The target was an endoribonuclease YicC-like C-terminal domain-containing protein from Clostridia, possibly just one domain of it. Its site was a largely helical surface that mixed hydrophobic and charged side chains and took in two short loops.

Target sequence: MDEEQVTADVLAVADEAIAAFVAMRGVEGEKLCEDVLQRLGAIETMVTEVETLAAGRVEAYTNRLYEKLKLLLQDRAVDDARVLTEAAIFADKTAVDEETVRLRSHIRQYRDILAAGGAVGRKLDFLTQELNRETNTIGSKTQDLAVTRIVVDIKAEIEKVREQIQNIE

The starting design was a two-helix minibinder of 66 residues: SEEERLERIREEIIEEAGEIIEEMVEDVKAMAEVLGLTDEEVERKLYTQISALLSFVDALLRLVEQ

Predicted complex (target, then binder):
């Protein structure tokens, strides 16, 4: 009788401790998910800055040369299809618009997977690698130092996201 | 002469392209510090940018040849 009462009291304390432990883990998971979403928002903002700055440094170089030539030829402007084609080819080699579109697509997929829940670790790891790959390609293609500095900041945020998802199992 | 004038125009365009190349080199050096690029990566980045610029310059100089 006294032994039965002590046993029941011990089991009740154990049940309370288990429930508190499970509740603590749920709160930690929600905080980690909120942190990842916040960092994805920061990355998306920086992608917008890249898109804004991707304007025209190559265009400035090609315009500078073409305008100088027109001045030297007494300002007889002739639209030359080959010159325009070569300017477009030069601009295309440094364009990052495909990468920024793909980054936005990966961020949207990341958010969708976090919202759906479940066993998501491999999908998130894959998407984190894709975010990093697109960001590295922007850094490789850009001729703009300001974009280069944003690339470093994006990579730092992606690494922080990667660290967080490794804790979400 | 017209030949001398056209040659001076070519020289001025080439000189301006040279100034752009100097700007590209300084920018790539700064990018290399920010990104931690190796010497090989710097060379490839410069080669790619300079080759594209020179293709455009070639198209411009053909306008002078006509």
């Amino acid at each position: 009788m006294d032994e039965e009462q002590v046993t029941a009291d011990v089991l009740a304390v154990a049940d309370e401790a288990i429930a508190a432990f499970v509740a603590m883990r749920g709160v930690e998971g929600e905080k980690l998910c909120e942190d990842v979403l916040q960092r994805l928002g920061a990355i998306e903002t920086m992608v917008t800055e890249v898109e804004t700055l991707a304007a025209g440094r190559v265009e400035a170089y090609t315009n500078r040369l073409y305008e100088k030539l027109k001045l030297l030829l007494q300002d007889r402007a002739v639209d030359d299809a080959r010159v325009l084609t070569e300017a477009a080819i030069f601009a295309d080699k440094t364009a990052v618009d495909e990468e920024t579109v793909r980054l936005r697509s990966h961020i949207r997929q990341y958010r969708d997977i976090l919202a759906a829940g479940g066993a998501v670790g491999r999908k998130l790891d894959f998407l984190t690698q894709e975010l990093n790959r697109e960001t590295n390609t922007i850094g490789s293609k850009t001729q703009d130092l300001a974009v280069t500095r944003i690339v470093v900041d994006i990579k730092a945020e992606i690494e922080k996201v990667r660290e967080q998802i490794q804790n979400i199992e | 002469s017209e030949e001398e004038r056209l040659e001076r125009i070519r020289e001025e365009i080439i000189e301006e392209a040279g100034e752009i190349i100097e700007e590209m080199v300084e920018d790539v050096k700064a990018m290399a510090e920010v990104l931690g690029l190796t010497d090989e990566e710097v060379e490839r980045k410069l080669y790619t940018q300079i080759s594209a610029l020179l293709s455009f310059v070639d198209a411009l100089l053909r306008l002078v040849e006509q």

All structures were predicted, and the binding outcomes were computed from them rather than measured. Each step was made on the running best and compared with it. Residues belong to the binder unless identified as the target's.

Step 1, the A30I and L63I variant, was a keeper, predicted to bind the target better. In helix 1, Ile30 lay against target Leu145 as alanine had, presumably covering it more fully. In helix 2, Ile63 kept target Val83 but gave up the leucine's contacts with target Leu69 and Asp80. Elsewhere, Asp27 reached target Leu145 and Leu35 reached target Gly139. Neither substitution could be credited alone, and both entered the running best.

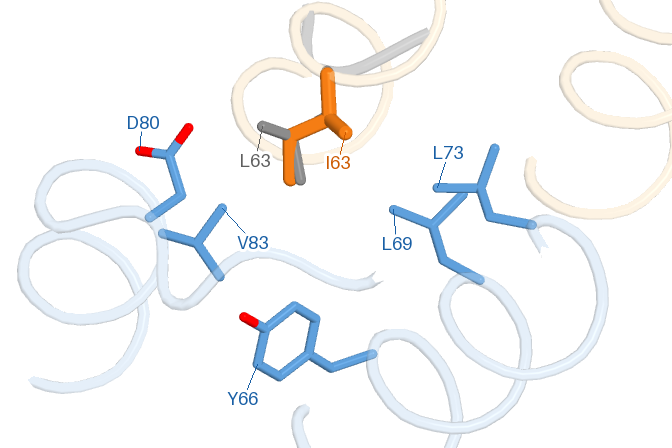
L63I, with the old side chain gray, the new one orange, and target residues including Leu69, Asp80 and Val83 blue. These views use one predicted model apiece and draw its polar contacts as dashes; the description keeps to bonds found in a majority of the models.

With I20Q, L53I and F56T in step 2, the modelled complex seemed far more loosely bound. Ile20 had rested on target Tyr61, Arg64 and Leu65, Leu53 on target Phe90, and Phe56 among target Thr62, Leu65, Val83, Glu86 and Ala87. The variant could not be placed reliably. Polar replacements at 20 and 56 plausibly removed much of the hydrophobic contact.

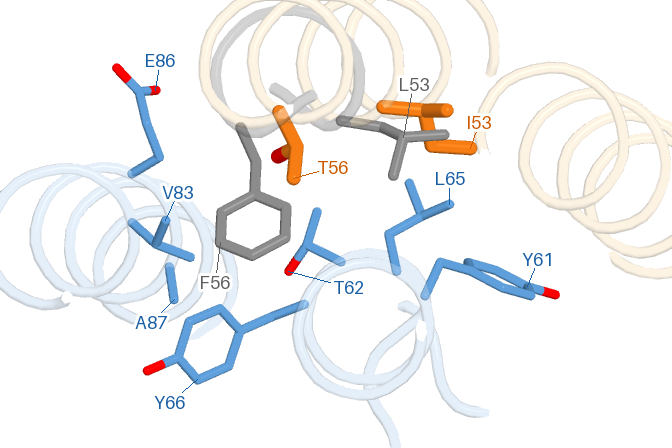
F56T and L53I near target Tyr61, Thr62, Leu65 and Val83.

In step 3, I13L and Q49L probably left the binder holding the target about as tightly, by prediction, and were not kept. Leu13 retained target Lys68 and Leu69 but lost target Leu72, while Leu49 met target Gln143 as glutamine had. Elsewhere, a new salt bridge from Glu2 to target Arg76 may have been offset by Arg5 approaching that same positive charge.

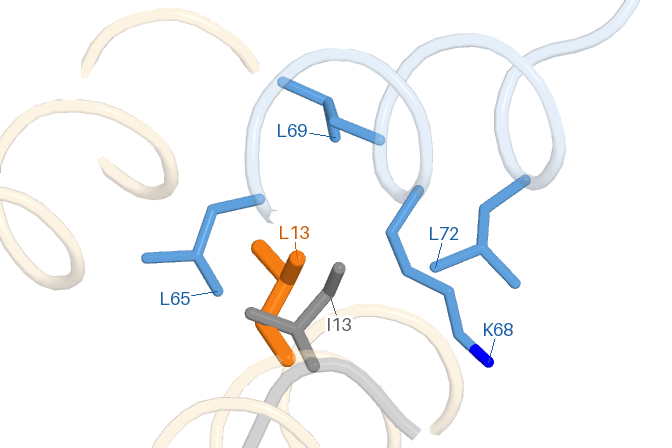
I13L beside target Leu65, Lys68, Leu69 and Leu72.

Step 4, the M24F and A52V variant, was dropped, predicted to bind much worse. Phe24 in helix 1 met target Gln143 in place of the methionine's partner, target Tyr61, and Asp27 left target Leu145. Val52 in helix 2 kept target Phe90 and added target Lys93. A rigid ring may have fitted less well than flexible methionine, though the substitutions were not separated.

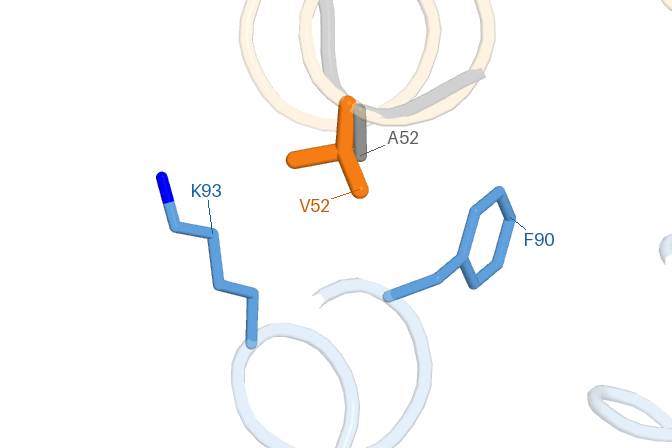
A52V beside target Phe90 and Lys93.

With I9V, V34D and L53V in step 5, the predicted complex seemed much looser. Val9 added target Leu73 to its contact with target Leu72, and Val53 stayed on target Phe90. Val34 had covered target Thr148 and Val152, whereas Asp34 only grazed target Leu145. The salt bridges from Glu16 to target Lys68 and from Asp27 to target Arg57 also disappeared. Placing a charge against a largely nonpolar patch was a likely cause.

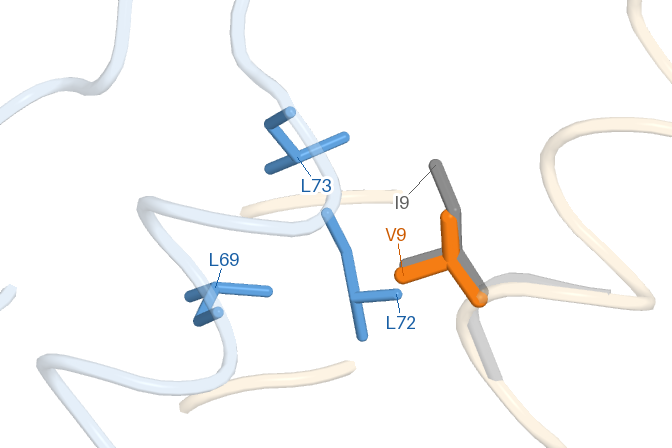
I9V near target Leu69, Leu72 and Leu73, with the old binder laid onto the new pose.

In step 6, E16Q, E19Y and K45S were expected to leave the binder holding less tightly. Glu16 had formed salt bridges with target Arg64 and Lys68, and Glu19 with target Arg64. Gln16 merely leaned on that lysine, and Tyr19 skimmed the arginine. Ser45 lost the hydrogen bonds Lys45 had made to the backbone of target Gly139, Ser140 and Thr142. Removing these polar links with little in return probably explained the decline.

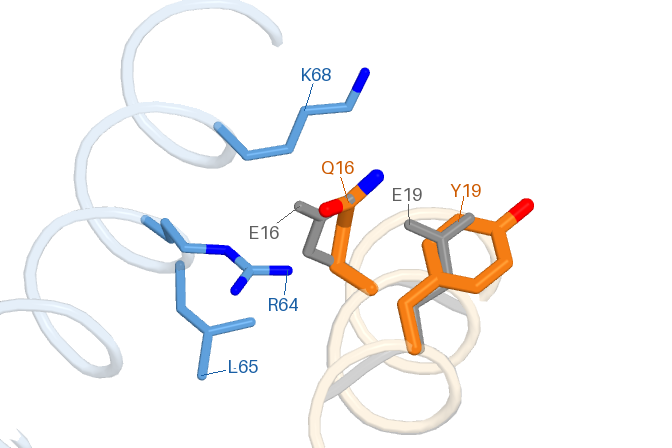
E16Q and E19Y near target Arg64, Leu65 and Lys68, with the old binder laid onto the new pose.

Step 7, the A17F and A59Y variant, was dropped for much worse predicted binding. Ala17 had just brushed target Leu65, and Ala59 had sat against target Glu86. No dependable arrangement emerged for the variant, so crowding by the aromatic rings was only a possible explanation.

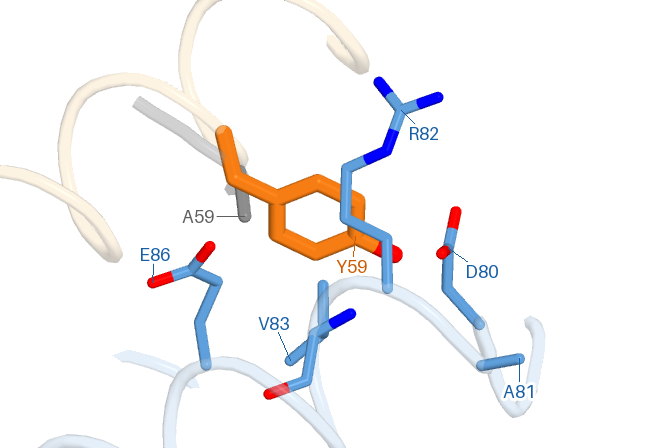
A59Y near target Arg82, Val83 and Glu86, with the variant laid onto the earlier design's pose.

With L35N and I63K in step 8, the computed complex seemed far more loosely bound. Leu35 had contacted target Gly139 and Thr148, and Ile63 target Val83. The new contacts were too uncertain to read, but making both side chains polar may have weakened hydrophobic packing in separate parts of the site.

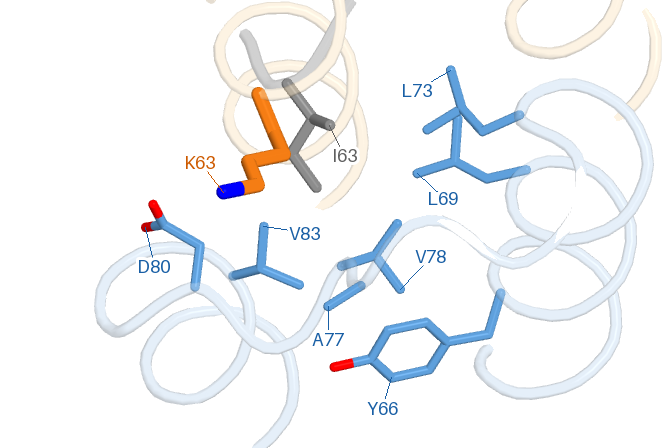
I63K near target Tyr66, Leu69, Asp80 and Val83.

In step 9, I20V and F56L probably loosened the binder's predicted hold. Val20 kept target Tyr61 and Arg64, and Leu56 kept target Thr62, Glu86 and Ala87. Both lost target Leu65, and Leu56 also lost target Val83. The replacements were still hydrophobic, which suggested that this surface needed side chains large enough to reach it.

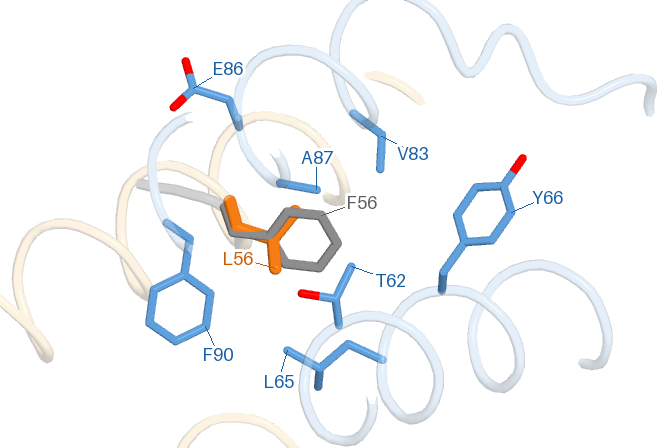
F56L among target Thr62, Leu65, Val83, Glu86 and Ala87.

Step 10, the L35S and A59L variant, was dropped, with worse computed binding. Leu59 extended beyond target Glu86 to target Arg82 and Val83. Ser35, however, hardly reached target Thr148, on which the leucine had rested. Val34 lost that threonine too, and Asp27 left target Leu145. Losses near the end of helix 1 apparently outweighed the gains along helix 2.

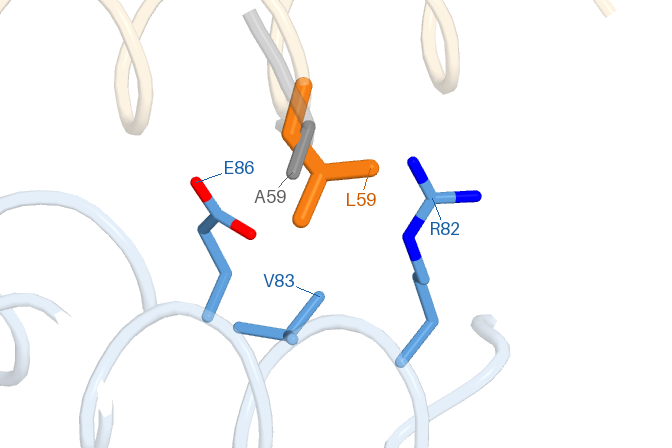
A59L beside target Arg82, Val83 and Glu86.

With A17Y and E23V in step 11, the modelled complex seemed more loosely bound. Despite its size, Tyr17 made only the same glancing contact with target Leu65 as alanine. Val23 gave up the glutamate's salt bridge to target Arg64 for a faint touch on target Tyr61. That loss may have mattered more than the new contacts of Leu53 and Val57 with target Leu65.

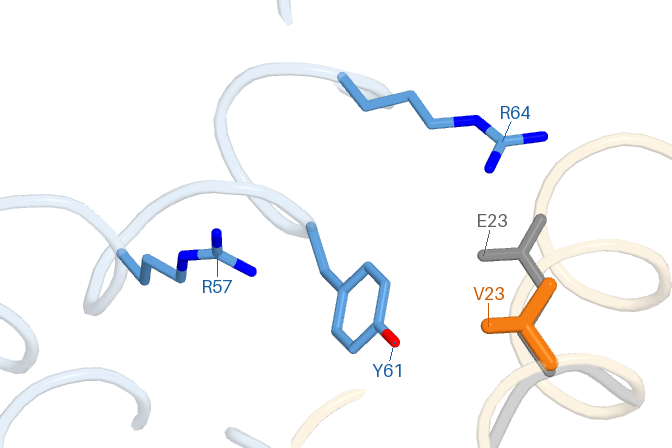
E23V near target Arg57, Tyr61 and Arg64.

In step 12, M31S and A52M were predicted to leave the binder less tightly attached. Met31 had spread across target Gln143, Asp144, Leu145 and Thr148, while Ser31 scarcely met the latter two. Met52 kept target Phe90 and added target Lys93. Serine was probably too short to engage this loop and the adjoining helix, although a cost from enlarging position 52 could not be excluded.

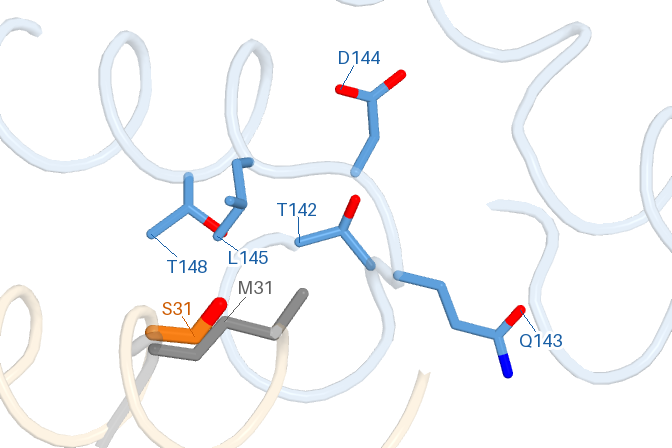
M31S beside target Gln143, Asp144, Leu145 and Thr148.

Step 13, the I30V, Q49L and F56Y variant, was dropped, expected to bind far worse. Val30 still met target Leu145, and Leu49 target Gln143. Tyr56 gained a hydrogen bond to the backbone of target Thr62 but lost target Val83. Its hydroxyl may have sat poorly in a mostly nonpolar space, yet these modest contact changes did not explain so large a decline.

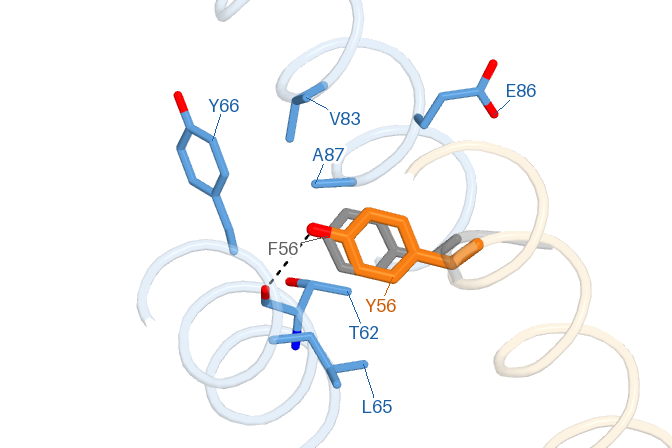
F56Y among target Thr62, Leu65, Val83, Glu86 and Ala87.

With E12R and E16K in step 14, the predicted complex seemed much more loosely bound. Both glutamates had paired with target Lys68, and Glu16 also with target Arg64. Arg12 and Lys16 preserved some packing, but those salt bridges were gone and Arg12 placed a positive charge beside target Lys68. Glu19 and Ile20 lost target Arg64 as well. This basic stretch appeared to favor an acidic face on helix 1.

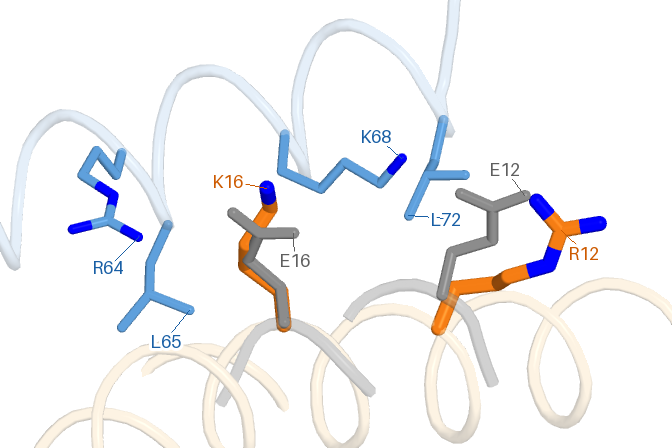
E16K and E12R near target Arg64, Leu65, Lys68 and Leu72.

In step 15, I13Y and I63K probably left the binder with a far weaker modelled hold. Tyr13 kept target Leu69 but exchanged target Lys68 and Leu72 for target Leu65, and Glu12 and Glu16 lost their salt bridges to target Lys68. Lys63 left target Val83 and paired with target Asp79, close to the like charge of target Arg82. Either the displaced helix 1 contacts or this charged substitution could have been responsible.

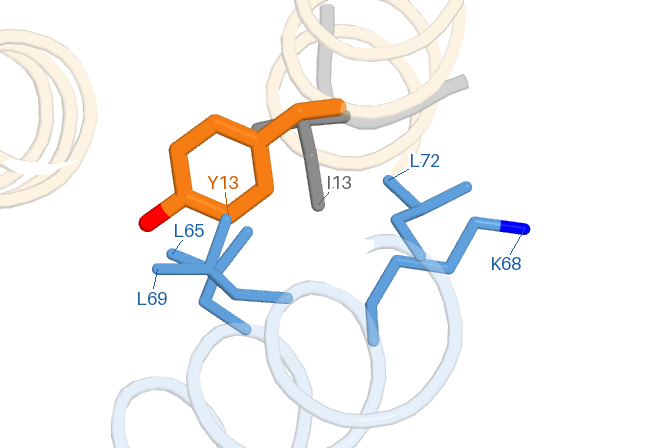
I13Y beside target Leu65, Lys68, Leu69 and Leu72.

Step 16, the A17D and F56L variant, was dropped, predicted to bind much worse. Its position on the target was unresolved. F56L had accompanied a milder decline in step 9, suggesting that an aspartate near hydrophobic target Leu65 added to the cost of removing the Phe56 ring.

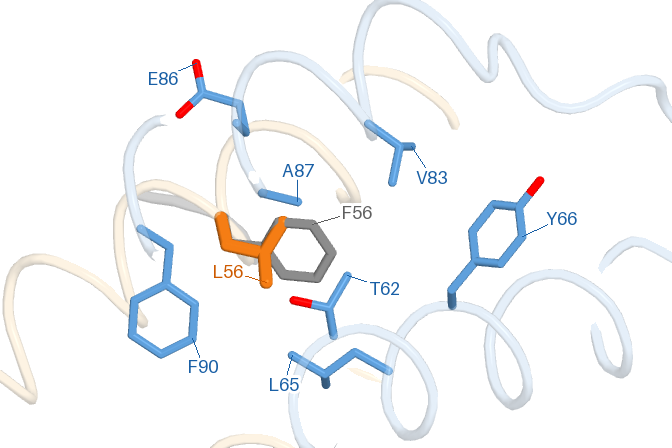
F56L near target Thr62, Leu65, Val83 and Phe90.

With I20M and E23R in step 17, the computed complex seemed far looser. Met20 preserved the isoleucine's contacts with target Tyr61, Arg64 and Leu65. Arg23 found no lasting partner, whereas Glu23 had formed a salt bridge with target Arg64. Charge reversal was the likelier cause, consistent with the smaller decline when this position was made neutral in step 11.

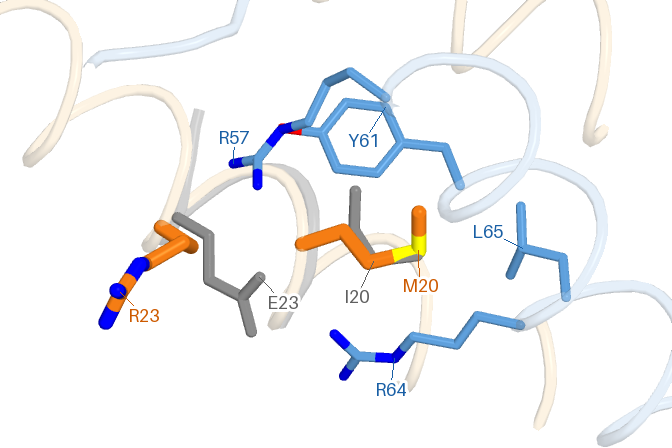
I20M and E23R near target Arg57, Tyr61, Arg64 and Leu65.

In step 18, I9V and M31Q were predicted to leave the binder holding the target more tightly, and both joined the running best. Val9 touched target Leu73 as well as Leu72. Gln31 gave up the methionine's packing against target Gln143 and Asp144 but kept target Leu145 and Thr148, adding hydrogen bonds to that threonine and to the backbone of target Thr142. Glutamine seemed to combine the reach serine lacked with an amide suited to the loop, though its contribution was not isolated. The result also made I9V a less likely cause of the decline in step 5.

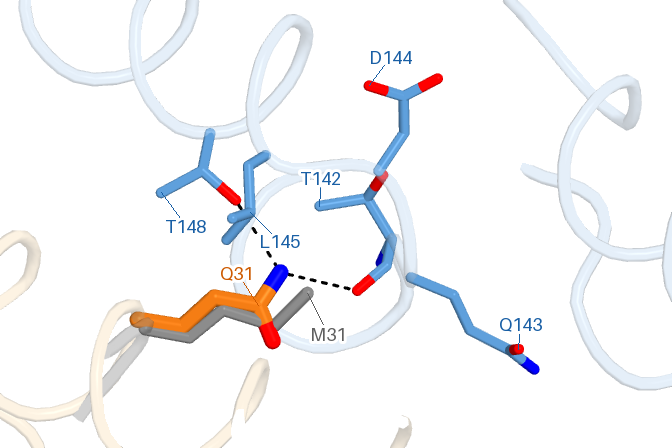
M31Q beside target Thr142, Leu145 and Thr148.

Step 19, the I13M, K45L and Q49H variant, was a keeper, with better predicted binding. Met13 retained target Lys68, Leu69 and Leu72 and added target Leu65. Leu45 traded the lysine's hydrogen bonds to the target backbone for packing against target Lys141. His49 kept target Gln143, reached target Thr94 and hydrogen-bonded to the backbone of target Lys141. Gln31 gained a bond to the backbone of target Gly139 but left target Leu145, and Val9 left target Leu73. Unlike in step 6, new interactions may have compensated for losing Lys45, but no single substitution could be credited.

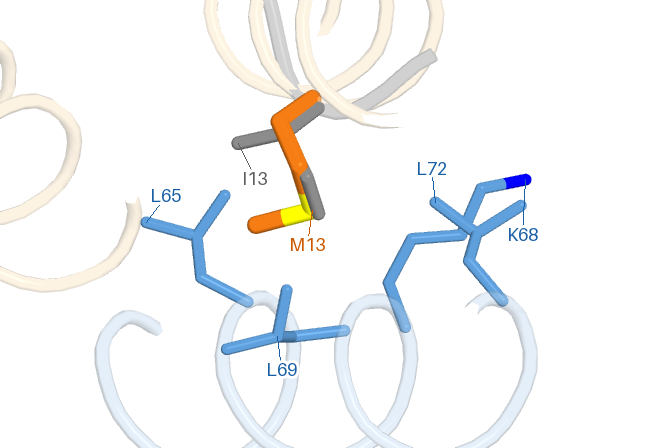
I13M beside target Leu65, Lys68, Leu69 and Leu72.

The step 19 design was the overall best, predicted to bind far better than the start and with a confidently modelled interface. It carried I9V, I13M, A30I, M31Q, K45L, Q49H and L63I.

Final sequence: SEEERLERVREEMIEEAGEIIEEMVEDVKIQAEVLGLTDEEVERLLYTHISALLSFVDALLRIVEQ

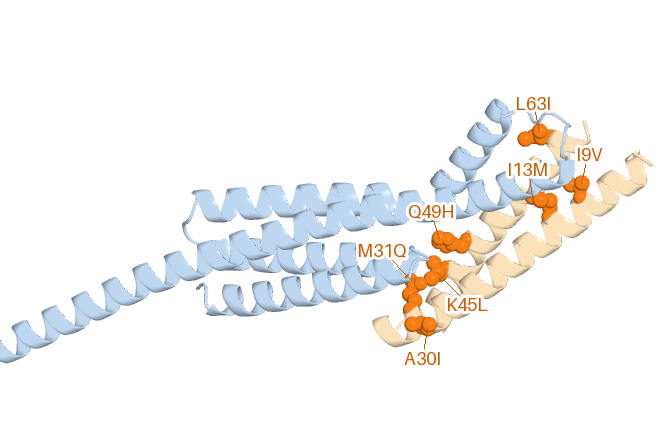
The whole final complex, with the target pale blue, the binder pale orange and side chains that differ from the start as orange spheres.

The predictions favored a hydrophobic center, with Met13, Ile20, Phe56 and Leu60 gathered around target Leu65, Met24 on target Tyr61, Leu53 on target Phe90 and Ile63 on target Val83. Beside it, they favored acidic residues at binder positions 12, 16, 19, 23 and 27, facing target Lys68, Arg64 and Arg57. Around the target loop containing Thr142, the preferred combination was Gln31 and His49 hydrogen-bonding to the target backbone, with nonpolar side chains at binder positions 30, 34, 35 and 45.

Because substitutions always came in groups, preferences at single positions remained inferences. Within that limit, the predictions argued against removing or reversing the negative charges on helix 1, shrinking Phe56 or adding a hydroxyl to it, and using serine at 31. They also disfavored short polar residues at 34 and 35, aromatic rings at 13, 17 and 24, aspartate at 17 and lysine at 63.